The target is the 30 kDa subunit of bacterial NADH dehydrogenase (ubiquinone).

Target sequence: MSRCKPEYVKDSKKPEEVAGCLQERFEDALESLEIREYKGGISNEVQYKDMYLKVKREKFLDLIDTLMTFDFLHFQVMSGNDDGDVVTLNYHCTLFRSSERGKEIGLCISVAVPKDDLRMPSLWGRIPGVEYSEREMREMLGVDFEGLPNKGLIFLPEDWDEDIKPWRRDDTGPSPEDVRELS

Starting minibinder: SNREFLKMRLERLWRGVPGGDELYLRFFLNILHRKFGATKEELFEVVREVFPQMSDEEIRRVVNN

In silico complex, binder last:
């Protein structure tokens, strides 16, 4: 079958309804949830709501599956940070994308991954569009995405020492010996 | 343009850096030089554009290492 366009529901749910469902289902595995409001548009301002979630790694895929029961979950991009004892991964998504203007919910889903067990289940099997983002997080921060098929480098030269993780600030990050004089 | 490409790459690499340490900036400039062939002149202009708060003197120090 040829590639089909994603099917989005036409009727959205309010962020508070989604939040209530997630809080009830995930309880303490949902470490935090915050709804932030902002206005968008130049000539006709519309109020938007973004939802910021933090979830335990062990429940991440269940959370994604639950969100997918509301609508097709549009993945935009990942970001990540070295936060000391953990690497924090942020999945930026949109729910209710094709609803009326101002009804979509921006999602930022954060997971803390301990550096002493730097593994994360890949989202690739559910949302293949995450591939480049997961490759980037793997390359730059050292997260092992279990189930990610393509682990090729994006930024680093192919002969680079893959043990160097450019976004880490611990001993796996860049050191003065890794910085060569430019010629 | 090549400068716009290098600028976008540096911005992407800087997004995840854990702090504003000069070591990370030097490391990323090394990547741009080695992988994408950026010259010192190109790196100077890119850094000035991406980090407008840096003085020309600070930029020269980082680029010339």
């Amino acid at each position: 079958m040829s590639r089909c366009k994603p099917e989005y529901v036409k009727d959205s749910k309010k962020p508070e309804e989604v939040a209530g469902c997630l809080q009830e289902r995930f309880e303490d595995a949902l470490e935090s949830l915050e709804i932030r409001e902002y206005k968008g548009g130049i000539s006709n301002e519309v109020q938007y709501k973004d939802m910021y979630l933090k979830v335990k790694r062990e429940k991440f895929l269940d959370l994604i599956d639950t969100l997918m029961t509301f609508d097709f979950l549009h993945f935009q991009v990942m970001s990540g940070n070295d936060d000391g004892d953990v690497v924090t991964l942020n999945y930026h998504c949109t729910l209710f994308r094709s609803s009326e203007r101002g009804k979509e919910i921006g999602l930022c889903i954060s997971v803390a991954v301990p550096k002493d067990d730097l593994r994360m289940p890949s989202l690739w099997g559910r949302i293949p569009g995450v591939e480049y983002s997961e490759r980037e997080m793997r390359e730059m921060l050292g997260v092992d995405f279990e189930g990610l098929p393509n682990k090729g480098l994006i930024f680093l030269p192919e002969d680079w020492d893959e043990d160097i993780k450019p976004w880490r600030r611990d001993d796996t990050g860049p050191s003065p010996e890794d910085v060569r004089e430019l010629s | 343009s090549n400068r716009e490409f290098l600028k976008m790459r540096l911005e992407r690499l800087w997004r995840g850096v854990p702090g504003g340490d000069e070591l990370y900036l030097r490391f990323f400039l090394n990547i741009l030089h080695r992988k994408f062939g950026a010259t010192k002149e190109e790196l100077f202009e890119v850094v000035r554009e991406v980090f407008p708060q840096m003085s020309d003197e600070e930029i020269r120090r980082v680029v010339n290492n």

All structures and outcomes here are model predictions, not experimental measurements.

The binder's F28, in helix 2, rests against target P166. How would you characterise the impact of F28->R on the bound state?

Result: The bound state is predicted to be destabilised, so the starting design remains the incumbent. The mutant has no reliable pose. A charge probably suits this nonpolar contact poorly.

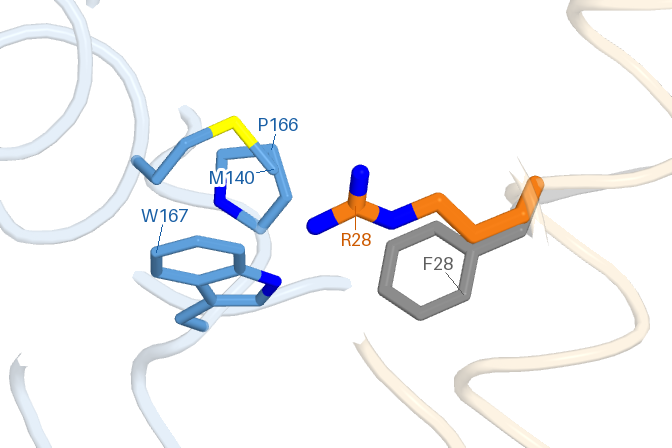
F28->R overlaid on the incumbent's pose, with the old side chain gray, the new one orange, and target M140, P166 and W167 blue. Throughout, dashed lines are the polar contacts of just the one model drawn; the description keeps to bonds found in a majority of the models.

Further along helix 2, binder H33 leans on target L182. What is your best estimate of whether H33->R strengthens, weakens or preserves binding?

Result: Preserves it, by this prediction, and the incumbent stays. The arginine only grazes target S183, while binder N30 moves its hydrogen bond from the backbone of target R180 to that of V179.

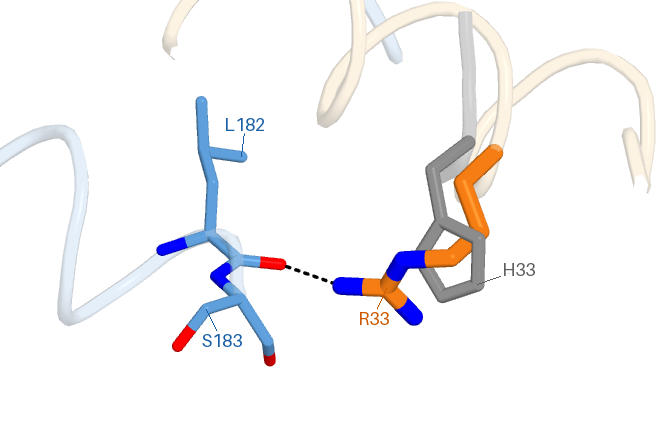
H33->R beside target L182 and S183.

H33->F puts a nonpolar ring in place of that same histidine against target L182. Is this mutant a stronger binder?

Result: No, it is predicted to bind about as well and is not kept. The phenylalanine finds no lasting contact, which suggests that the histidine's packing contributes little.

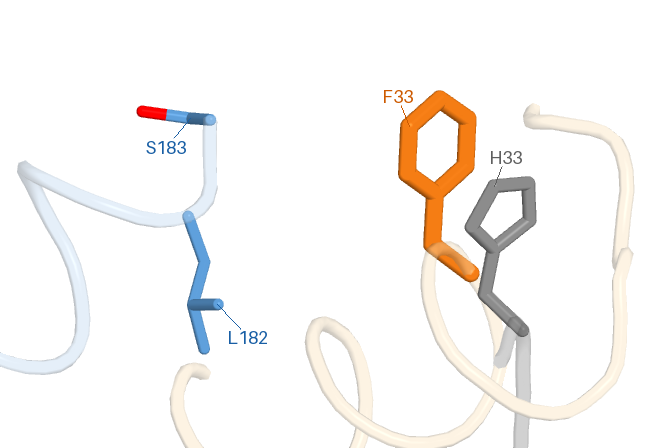
H33->F beside target L182 and S183.

The binder's terminal N65 brushes target V179, R180 and E181. What does N65->H do to the bound state?

Result: The modelled bound state is essentially unaltered, and the incumbent stays. The histidine skims target E181 and L182, probably too lightly to matter.

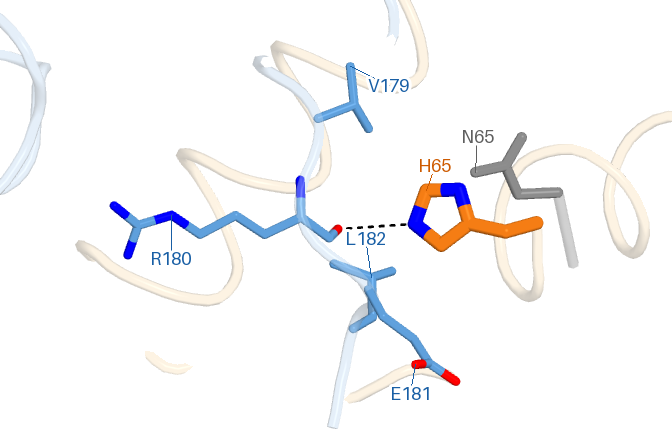
N65->H with target V179, R180, E181 and L182.

In helix 3, binder K40 lies against target L182. Would you estimate that K40->Y strengthens, weakens or preserves binding?

Result: Weakens, by this prediction, so K40 stays. The mutant cannot be placed with confidence. H33->R loses the lysine's contact without evident cost, so the trouble may lie in tyrosine's bulk or the missing charge.

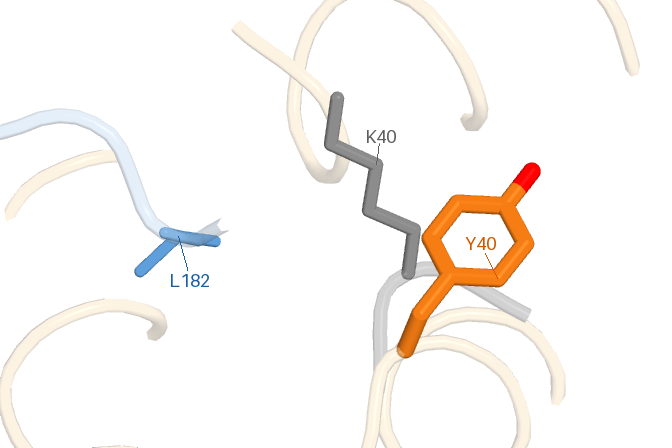
K40->Y beside target L182.

N65->S shortens the terminal side chain that grazes target V179, R180 and E181. Does this make a stronger binder?

Result: No, predicted binding is about the same, although the pose is uncertain. The edit is not kept.

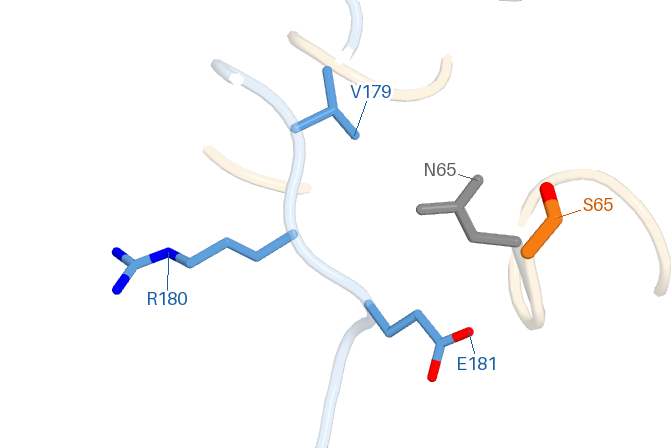
N65->S with target V179, R180 and E181.

In helix 1, binder L13 nestles against target M140 and F155, and its backbone hydrogen-bonds to target W167. How would you characterise the impact of L13->K on the bound state?

Result: The bound state is predicted to be destabilised, and L13 stays. No dependable pose emerges, but burying a charge among these hydrophobic residues is likely to be costly.

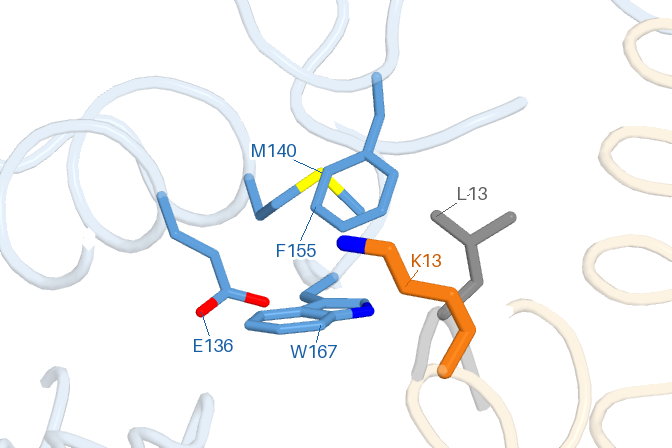
L13->K overlaid on the incumbent's pose, with target E136, M140, F155 and W167.

Binder G16, in helix 1, lightly touches target G80 and W167. Binder Y24, in helix 2, hydrogen-bonds to the backbone of target R168 and rests on target P174. Does G16->K/Y24->S strengthen, weaken or preserve binding?

Result: Weakens, by this prediction, with no trustworthy pose, and neither edit is kept. Lysine may crowd the target, or serine may fall short of tyrosine's partners; this mutant cannot separate the two.

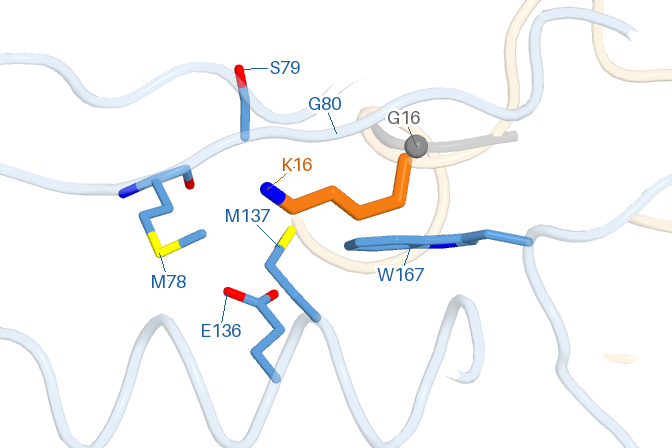
G16->K overlaid on the incumbent's pose, with target M78, S79, G80, E136, M137 and W167.

L13->A trims the binder side chain that meets target M140 and F155. Is this mutant a stronger binder?

Result: No, it is predicted to be weaker and is set aside, its pose unresolved. Alanine adds no charge, so both edits at this position point to a need for leucine's hydrophobic bulk.

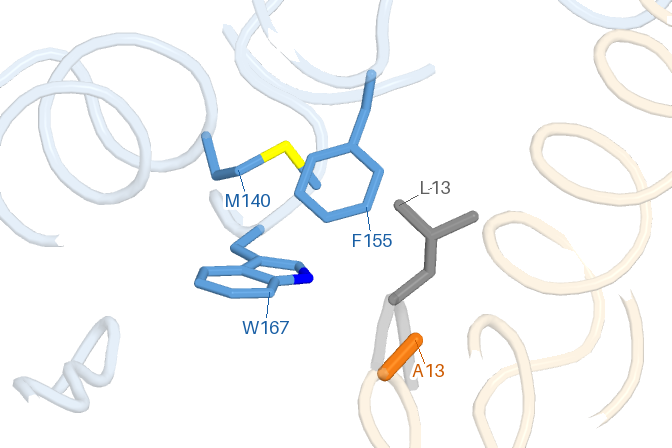
L13->A overlaid on the incumbent's pose, with target M140, F155 and W167.

Binder F27, in helix 2, sits among target W160, I164, P166, P174, D178 and V179. How does F27->L affect the bound state?

Result: The bound state is predicted to be greatly stabilised, and this mutant becomes the incumbent. Leucine keeps target W160, P166, P174 and V179 but gives up I164 and D178. A smaller, branched side chain may fit this largely nonpolar pocket with less strain, and without pressing a ring against the aspartate.

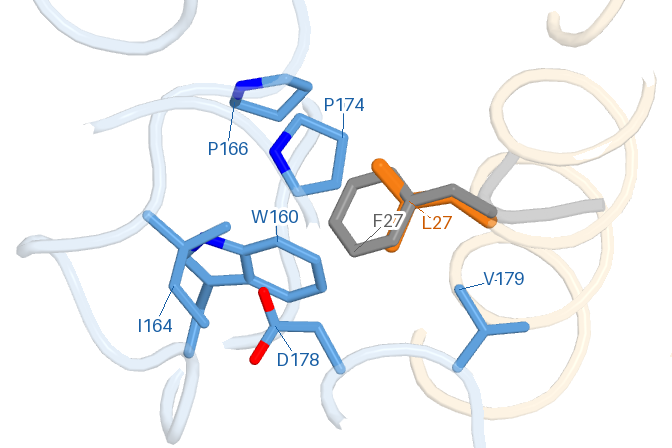
F27->L among target W160, I164, P166, P174, D178 and V179.

Binder W14, in helix 1, has no persistent contact with the target. What is your best estimate of whether W14->F strengthens, weakens or preserves binding?

Result: Strengthens, by this prediction, and the edit joins F27->L in the incumbent. Phenylalanine also stays off the target. In the nearby binder loop, V17 now meets target W167, while P18 stops packing against target W167 and R169. The effect is presumably indirect, through how the loop settles.

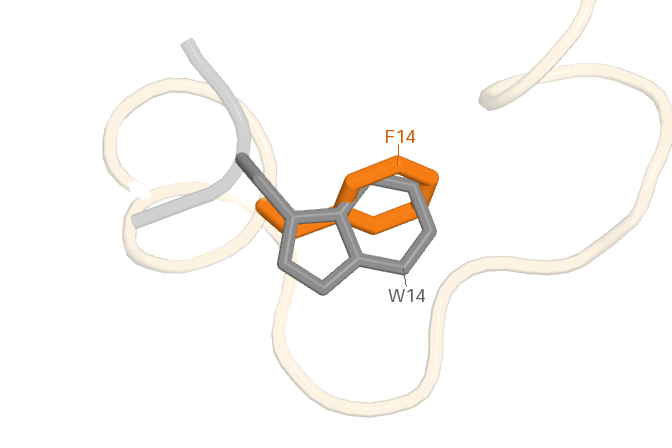
W14->F, with no target residue near enough to draw.

Y24->L replaces the binder tyrosine that lies on target P174 and bonds to the backbone of target R168. Is this mutant a stronger binder?

Result: No, it is predicted to be far weaker, and Y24 stays. There is no reliable pose to inspect. Leucine has neither the ring nor the hydroxyl, which suggests that hydrophobicity alone is not enough here.

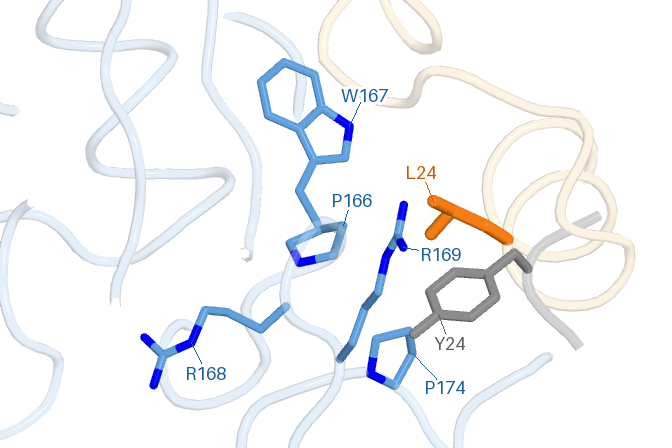
Y24->L with target P166, W167, R168, R169 and P174.

Binder N30, in helix 2, hydrogen-bonds to the backbone of target R180. How would you characterise the impact of N30->A on the bound state?

Result: The modelled bound state is greatly destabilised, so the incumbent stands. Alanine touches target L182, but the hydrogen bond is gone and the pose shifts. Binder I31, H33 and R34 lose their packing against target W160, L182 and P157, respectively. New contacts, including a salt bridge from binder D21 to target R169, apparently do not compensate.

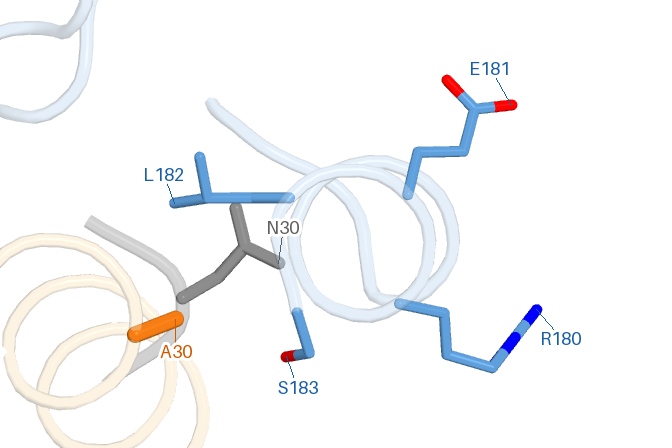
N30->A with target R180, E181, L182 and S183.

Neither binder E11, in helix 1, nor L25, in helix 2, touches the target consistently. Would you expect E11->I/L25->F to strengthen, weaken or preserve binding?

Result: Strengthens, by this prediction, and both edits enter the incumbent. Neither new side chain holds a target contact. However, binder R9 gains a salt bridge to target E136, binder R12 hydrogen-bonds to the backbone of target M78, and the backbone of binder R15 bonds to target N81. Helix 1 may be seated better, though neither edit can be credited alone.

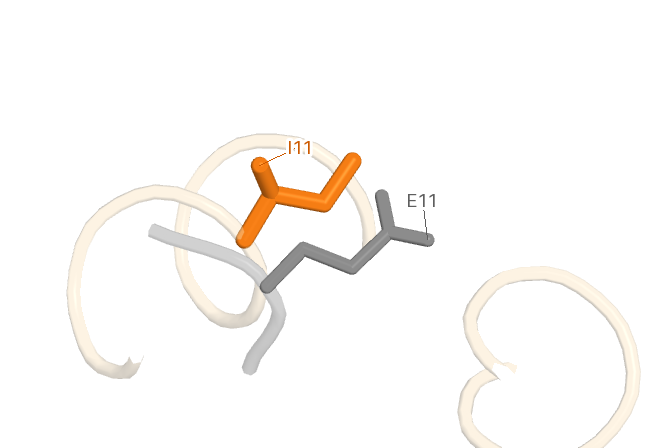
E11->I, with no target residue near enough to draw.

In this incumbent, binder N30 bonds to the backbone of target R180 and also rests on target L182. Does N30->A make a stronger binder in this setting?

Result: No, it is again predicted to be far weaker, and N30 stays. Alanine keeps the contact with target L182 but loses the hydrogen bond, and the newly gained bonds from helix 1 vanish too. The asparagine seems to hold the wider interface in register.

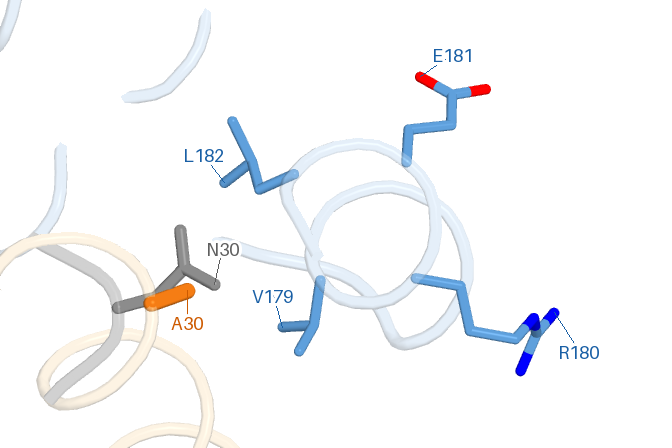
N30->A with target V179, R180, E181 and L182.

The best design overall carries E11->I/W14->F/L25->F/F27->L. It is predicted to bind far better than the start, with a confidently modelled interface.

Final sequence: SNREFLKMRLIRLFRGVPGGDELYFRLFLNILHRKFGATKEELFEVVREVFPQMSDEEIRRVVNN

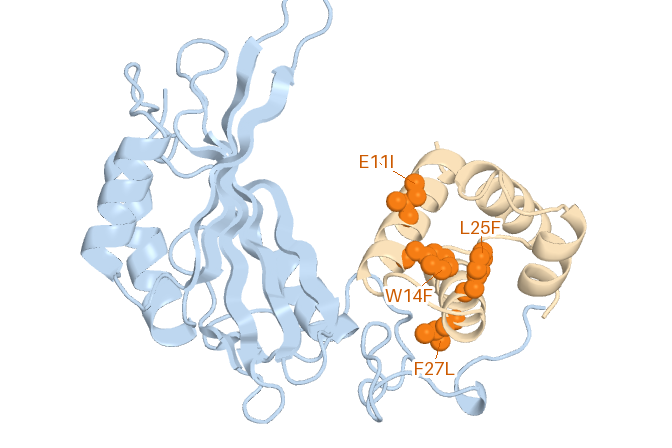
The final complex, with the target pale blue, the binder pale orange and the side chains that differ from the start as orange spheres.

Against this target, the predictions favor well-fitted nonpolar side chains flanked by hydrogen bonds to the backbone of target loops. On the binder, that means leucine at 13 against target M140, leucine rather than phenylalanine at 27 among target W160, P166, P174 and V179, and phenylalanine at 28 against target W167. It also means tyrosine at 24 and asparagine at 30, reaching the backbones of target R168 and R180. Binder R9 and R12 pair with target E136, and binder R34 with target D159, though no edit tests these salt bridges directly.

Away from the interface, the predictions favor binder F14, and I11 together with F25. Binder positions 33 and 65 tolerate the edits tried, without gain. The edits to avoid are a positive charge at 13 or 28, alanine at 13, tyrosine at 40 and, above all, those that remove the hydrogen-bonding side chain at 24 or 30.